The target was the SprT-like domain-containing protein from an unclassified member of the Parcubacteria group.

Target sequence: MGEKIQREHIDTHHEALTVILFDCACEALGLEGYTCRSLRRKSPRGTVLRSYRLGYINLRKKVVTLEMYTYKERRPRSYPALLRTISHELAHVQRPPYRQFFKGRWINRIHYPEFYQQVKQNIVIFKQHPVLQPHFEN

Starting nanobody (VHH), numbered sequentially along the chain: QVQLVESGGGLVQSGDSLRLSCTASGRTFGLPLMGWYRQAPGKRRELVADILNDGTTDYADSVKGRFTISRDNTKDTVYLQMNSLKPEDTAVYYCNALDRRTAKDYWGKGTQVTVSS

Predicted structure:
Amino acid sequence: MGEKIQREHIDTHHEALTVILFDCACEALGLEGYTCRSLRRKSPRGTVLRSYRLGYINLRKKVVTLEMYTYKERRPRSYPALLRTISHELAHVQRPPYRQFFKGRWINRIHYPEFYQQVKQNIVIFKQHPVLQPHFEN
Amino acid sequence: QVQLVESGGGLVQSGDSLRLSCTASGRTFGLPLMGWYRQAPGKRRELVADILNDGTTDYADSVKGRFTISRDNTKDTVYLQMNSLKPEDTAVYYCNALDRRTAKDYWGKGTQVTVSS
Repeated sequence: MGEKIQREHIDTHHEALTVILFDCACEALGLEGYTCRSLRRKSPRGTVLRSYRLGYINLRKKVVTLEMYTYKERRPRSYPALLRTISHELAHVQRPPYRQFFKGRWINRIHYPEFYQQVKQNIVIFKQHPVLQPHFEN
Repeated sequence: QVQLVESGGGLVQSGDSLRLSCTASGRTFGLPLMGWYRQAPGKRRELVADILNDGTTDYADSVKGRFTISRDNTKDTVYLQMNSLKPEDTAVYYCNALDRRTAKDYWGKGTQVTVSS
């Protein structure tokens, strides 16, 4: 019953192309050994999610998991949007989380100014790459 | 860079089966997606079925339950088993592969499938 409905929401060409662009992005940034997979969430059913992530990275396993579809209608996300998510997740490799002692306690710094600068720099690099660049053009 | 060679087309009667195959050559980085499209006279080329290298498939509604796509990754070969063929299945069938290096689709020359009533 539910199994057949789930397969109707998979766009195999979209997922294959997204993974190729991910591999190309890693090559462009000089990052080796990283892989990408589709999150493949089901459509939300009347339940309001307070937040959802468009991607996350497991730094130990070197795996990026991406939401490749829109939240409600589960349509393919645009490649510029996906590449921006890819830049964000790969920036965690380039600018890793660190701990900082601040106001009497240790805190984790994950999304700090140099991290966001790296995300922007990655996008500049992608826009200059011959395989990635066409996916940013209008 | 990637060359696709189809085989298995032909003329059959309604209700018959055919098996198409397509072999890719000339690449070194793998083909994450292989599949089949078809184009009938005066119609757009349309997806019939495709398959990821992990076995995940997608089918056009018009062929679900009648057609089965499979692939042999060791031979870079994709197959389309077409059962219960109907005259509306008459078309040129094109093999398709998405190239890992260029992010471009490659196409075979096509093979004619004709289903008589």

Every structure, and every verdict on whether a change helped, hurt or maintained binding, was computed rather than measured.

## Mutant 1: P32L and L98W

In the starting binder, P32 in CDR1 rested on target I20, and L98 in CDR3 lay against the helical target residues A16, L17 and I20. Enlarging both caused a large predicted loss. The mutant could not be placed reliably on the target, perhaps because the added bulk did not fit against the helix.

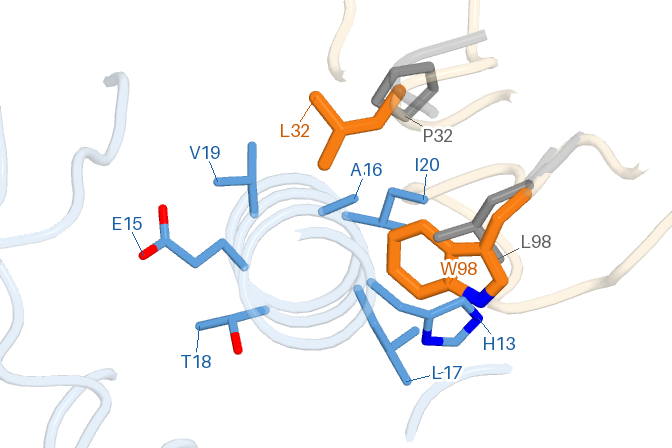
L98W and P32L are overlaid on the earlier pose near target A16, L17 and I20, with old side chains gray, new ones orange and target residues blue. The close-ups each come from a single predicted structure, whose polar contacts are dashed; the description keeps to bonds found in a majority of the models.

## Mutant 2: L33G and R100I

L33 in CDR1 touched target T12 and H13, while R100 in CDR3 formed a salt bridge with target D23. The calculation strongly disfavored this pair and gave no dependable binding mode. Glycine has no side chain to pack and isoleucine has no charge to pair, so either change could have been responsible.

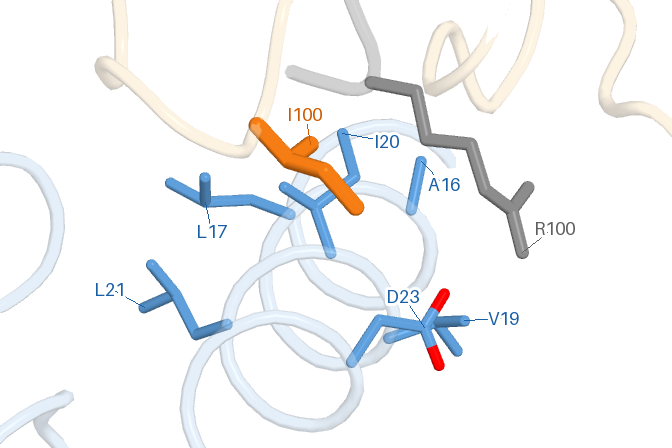
R100I is superimposed on the earlier pose beside target I20 and D23.

## Mutant 3: L33F and D58L

Phenylalanine replaced the leucine on target T12 and H13, and leucine replaced D58 in CDR2, which also touched T12. This mutant outperformed the starting design in silico and became the current lead.

F33 kept the old contacts and reached target A16, while binder L98 added target H13. L58 only grazed target Q6, I10 and T12. Broader hydrophobic coverage of the helix may have helped, as may removing the charge at 58.

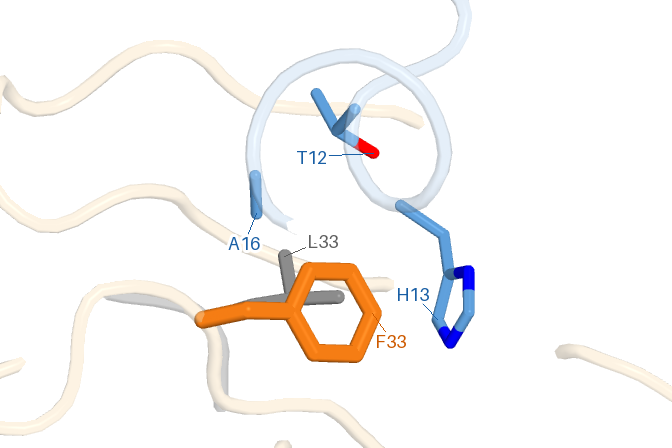
L33F is shown with target T12, H13 and A16.

## Mutant 4: F29S and L58N

F29 in CDR1 had no persistent target contact, and L58 had only its glancing ones with target Q6, I10 and T12. Making both polar gave a better predicted binder, and both changes were carried forward.

S29 made no lasting contact either, and N58 just brushed target T12, but the nanobody shifted. Binder D50 gained packing on target T12, as did binder D105 on target H13, and binder A103 formed a backbone hydrogen bond with target H135. Polar side chains plausibly suited these peripheral sites, with the benefit arriving indirectly through the new pose.

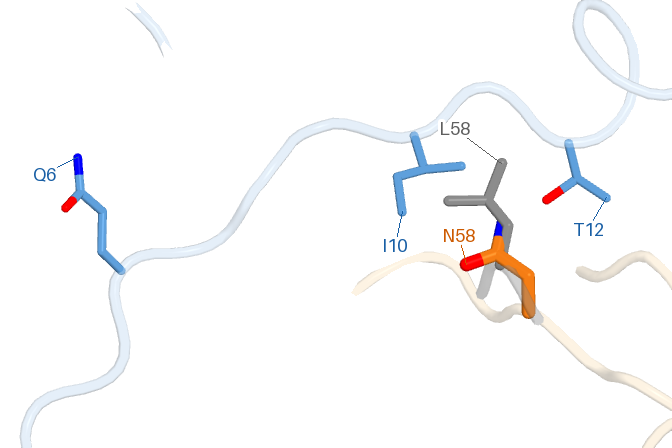
L58N appears alongside target Q6, I10 and T12.

## Mutant 5: P32A and D105E

P32 sat on target I20, and D105 in CDR3 both hydrogen bonded to and packed against target H13. The changes were predicted to be strongly deleterious.

A32 still touched I20. E105 kept the hydrogen bond but not the packing, and the bond from binder A103 to target H135 disappeared. Glutamate's extra methylene may have displaced CDR3, although a cost from losing proline could not be excluded.

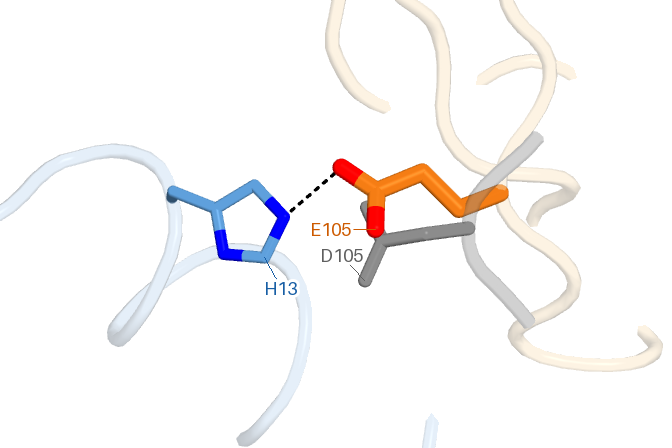
D105E is drawn next to target H13.

## Mutant 6: P32I and D105R

The same partners of target I20 and H13 became isoleucine and arginine. This mutant underperformed the current lead in silico by a wide margin, and its placement was uncertain. A long cation cannot accept a hydrogen bond as aspartate does, which made D105R a reasonable but unproven suspect.

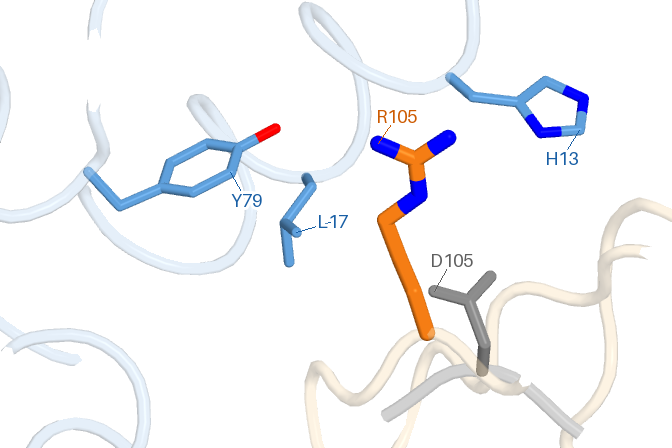
D105R is shown among target H13, L17 and Y79.

## Mutant 7: F33S and N96H

F33 covered target T12, H13 and A16, whereas N96 in CDR3 scarcely reached H13. Replacing them produced a much poorer predicted binder.

S33 retained only a faint contact with A16, and H96 remained marginal. At target T12, binder N58 gained packing while D50 lost it. Small, polar serine probably left the helix poorly covered, though histidine may have contributed to the loss.

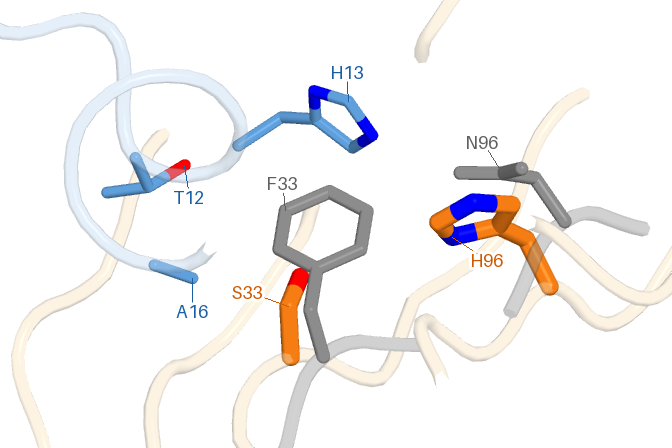
F33S and N96H are pictured with target T12, H13 and A16.

## Mutant 8: P32Y and F33M

Both changes fell in CDR1, where P32 met target I20 and F33 met target T12, H13 and A16. Together they were predicted to be roughly neutral, and the current lead was retained.

Y32 touched both A16 and I20, while M33 kept T12 and A16 but gave up H13. Binder N58 gained a hydrogen bond and packing with T12, and binder R100 settled on I20. However, binder D50 and L52 lost their packing on T12, and the backbone bond to target H135 went too. These gains and losses apparently canceled.

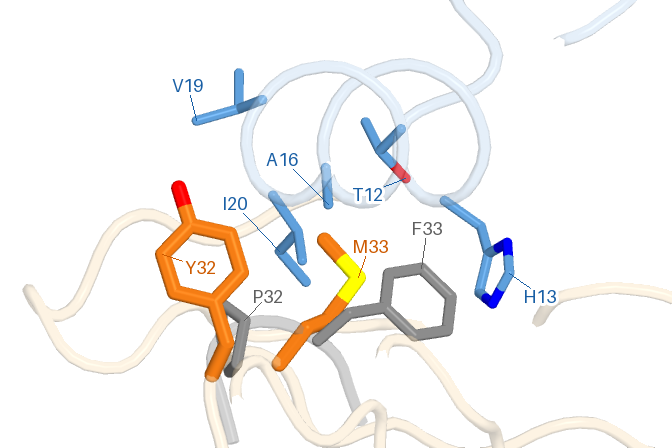
F33M and P32Y are displayed against target T12, H13, A16 and I20.

## Mutant 9: N96L and L98Y

N96 lay at the fringe of target H13, while L98 nestled among target H13, A16, L17 and I20. A large predicted loss followed, with no trustworthy pose. As in mutant 1, an aromatic ring may have been too big for the leucine's site, but neither aromatic was tested alone.

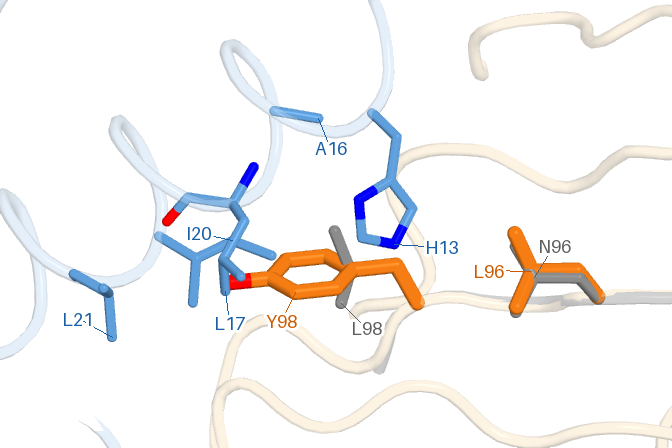
L98Y and N96L are mapped onto the earlier pose near target H13, A16, L17 and I20.

## Mutant 10: D99F and R100L

In the current lead's CDR3, D99 skimmed target I20, and R100 only lightly touched I20 and D23. Making both hydrophobic was heavily disfavored by the calculation.

L100 did pack against I20, but F99 found no stable partner, and binder D105 lost its hydrogen bond to target H13. The charged pair may have supported a loop shape that mattered more than the added packing.

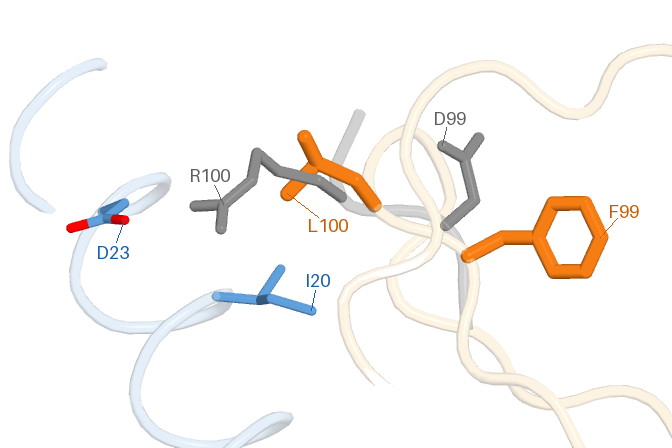
R100L and D99F appear with target I20 and D23.

## Mutant 11: F33L and D54N

F33, on target T12, H13 and A16, reverted to leucine, and D54 in CDR2, which had no consistent target contact, became asparagine. The combination was predicted to be beneficial and became the current lead.

L33 held the same contacts, so an aromatic ring was not needed to reach A16. N54 remained without a steady partner, and binder R100 gained packing on target I20. Removing a negative charge might have helped, but the contacts did not reveal which change mattered.

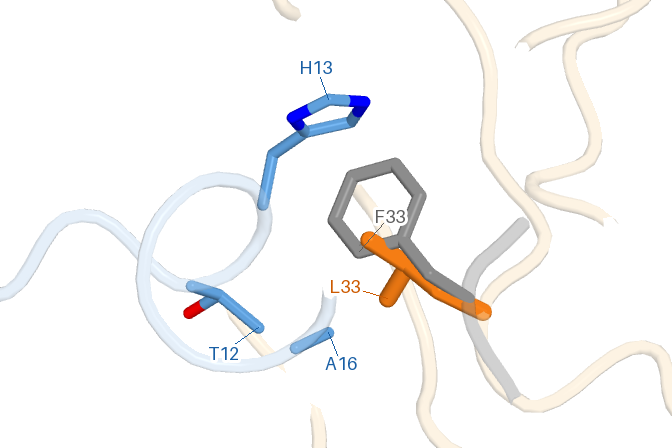
F33L is drawn beside target T12, H13 and A16.

## Mutant 12: L33H and A103E

L33 lay across target T12, H13 and A16, and A103 in CDR3 made the backbone hydrogen bond to target H135. The mutant was a far poorer predicted binder and had no well-defined pose. Histidine brought polarity to a packing site, and glutamate may have put a charge near the target's hydrophobic residues. Either could be costly to bury.

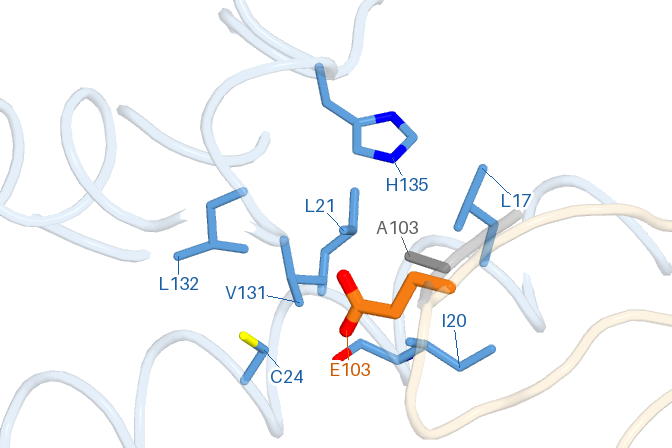
A103E is overlaid on the earlier pose among target L17, I20, L21, V131 and H135.

## Mutant 13: P32N and T102D

P32 contacted target I20, and T102 in CDR3 grazed V131 in a target loop. Predicted binding was essentially unchanged, and neither change was kept.

N32 and D102 preserved those contacts, although binder L52 lost its packing on target T12. Proline therefore seemed replaceable, and position 102 was probably exposed enough to tolerate a charge.

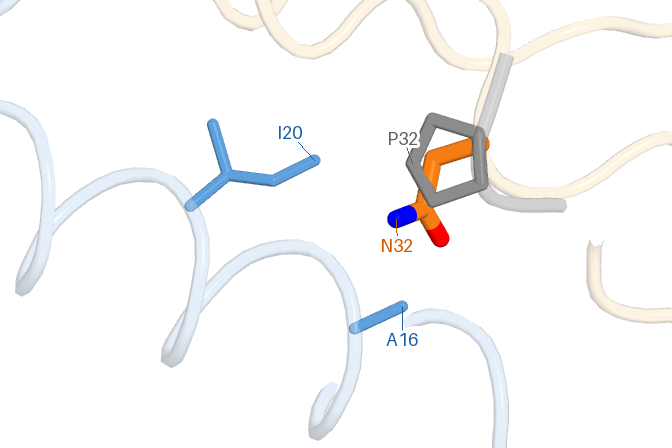
P32N is shown near target A16 and I20.

## Mutant 14: D50S and D105R

D50 in CDR2 leaned on target T12, and D105 supplied a hydrogen bond and packing at target H13. Replacing both aspartates was predicted to be highly deleterious, and no reliable complex emerged. This echoed mutant 6 in suggesting that arginine suited H13 poorly, though a second change again clouded the cause.

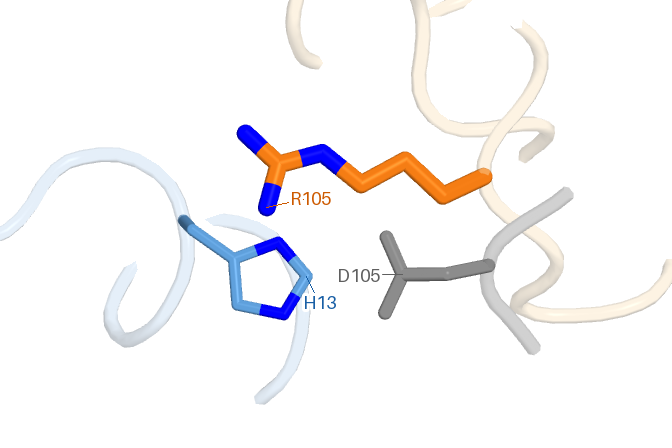
D105R is pictured beside target H13.

## Mutant 15: R100F and R101K

R100 rested on target I20, and its CDR3 neighbor R101 just reached target V131. The mutant greatly underperformed the current lead in silico. Its pose was too uncertain for contacts to explain why, but every hydrophobic replacement at 100 had accompanied a large loss. Arginine may have fitted because its stem can pack while its tip stays solvated.

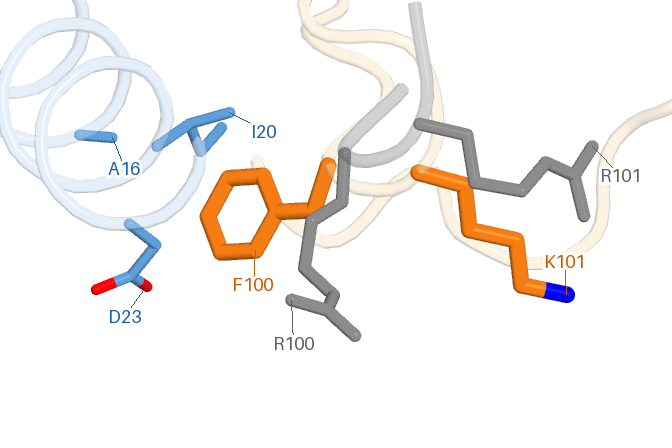
R100F and R101K are displayed with target A16, I20 and D23.

## Mutant 16: P32T and D50N

P32 and D50 packed against target I20 and T12, respectively. Changing them brought a predicted loss, though not a drastic one, and the current lead stood. T32 and N50 each kept only a tenuous contact with the same partner, so looser packing at one or both sites was the likely cause.

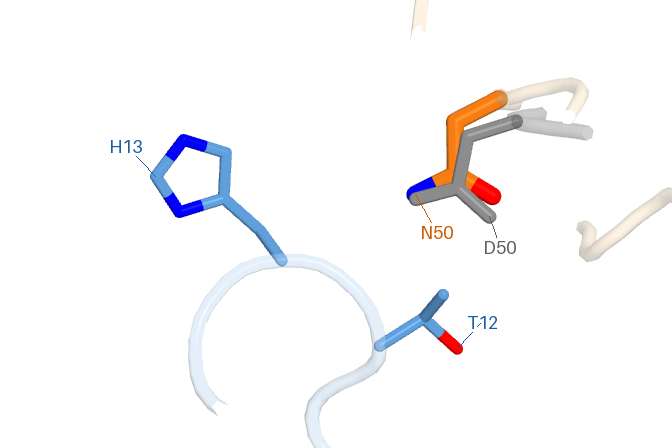
D50N appears next to target T12 and H13.

## The final design and what the predictions favored

Mutant 11 was the best overall and a far better predicted binder than the start, with a confidently modelled interface. It carried F29S, D54N and D58N, with position 33 back to leucine.

Final sequence: QVQLVESGGGLVQSGDSLRLSCTASGRTSGLPLMGWYRQAPGKRRELVADILNNGTTNYADSVKGRFTISRDNTKDTVYLQMNSLKPEDTAVYYCNALDRRTAKDYWGKGTQVTVSS

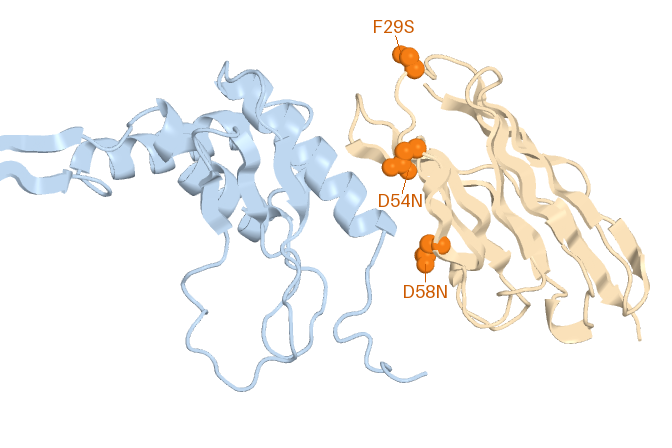
The whole final complex is shown with the target pale blue, the binder pale orange and side chains that differ from the start as orange spheres.

The predictions favored a binder that covered the target's helical face from T12 to I20. That meant leucine at binder position 98 against target A16, L17 and I20, and a sizable hydrophobic residue such as leucine or phenylalanine at 33 against T12, H13 and A16. Binder D50 and L52 packed on T12, while P32 and R100 met I20, with some latitude at 32. The favored polar anchors were a short aspartate at 105 for target H13 and the A103 backbone bond to target H135. Neutral polar residues suited the peripheral positions 29, 54 and 58.

Because changes came in pairs, warnings about single residues remain inferences. The calculations argued against aromatics at 98, tiny or polar residues at 33, hydrophobic replacements at 100, longer side chains at 105, glutamate at 103 and giving up the aspartate at 50.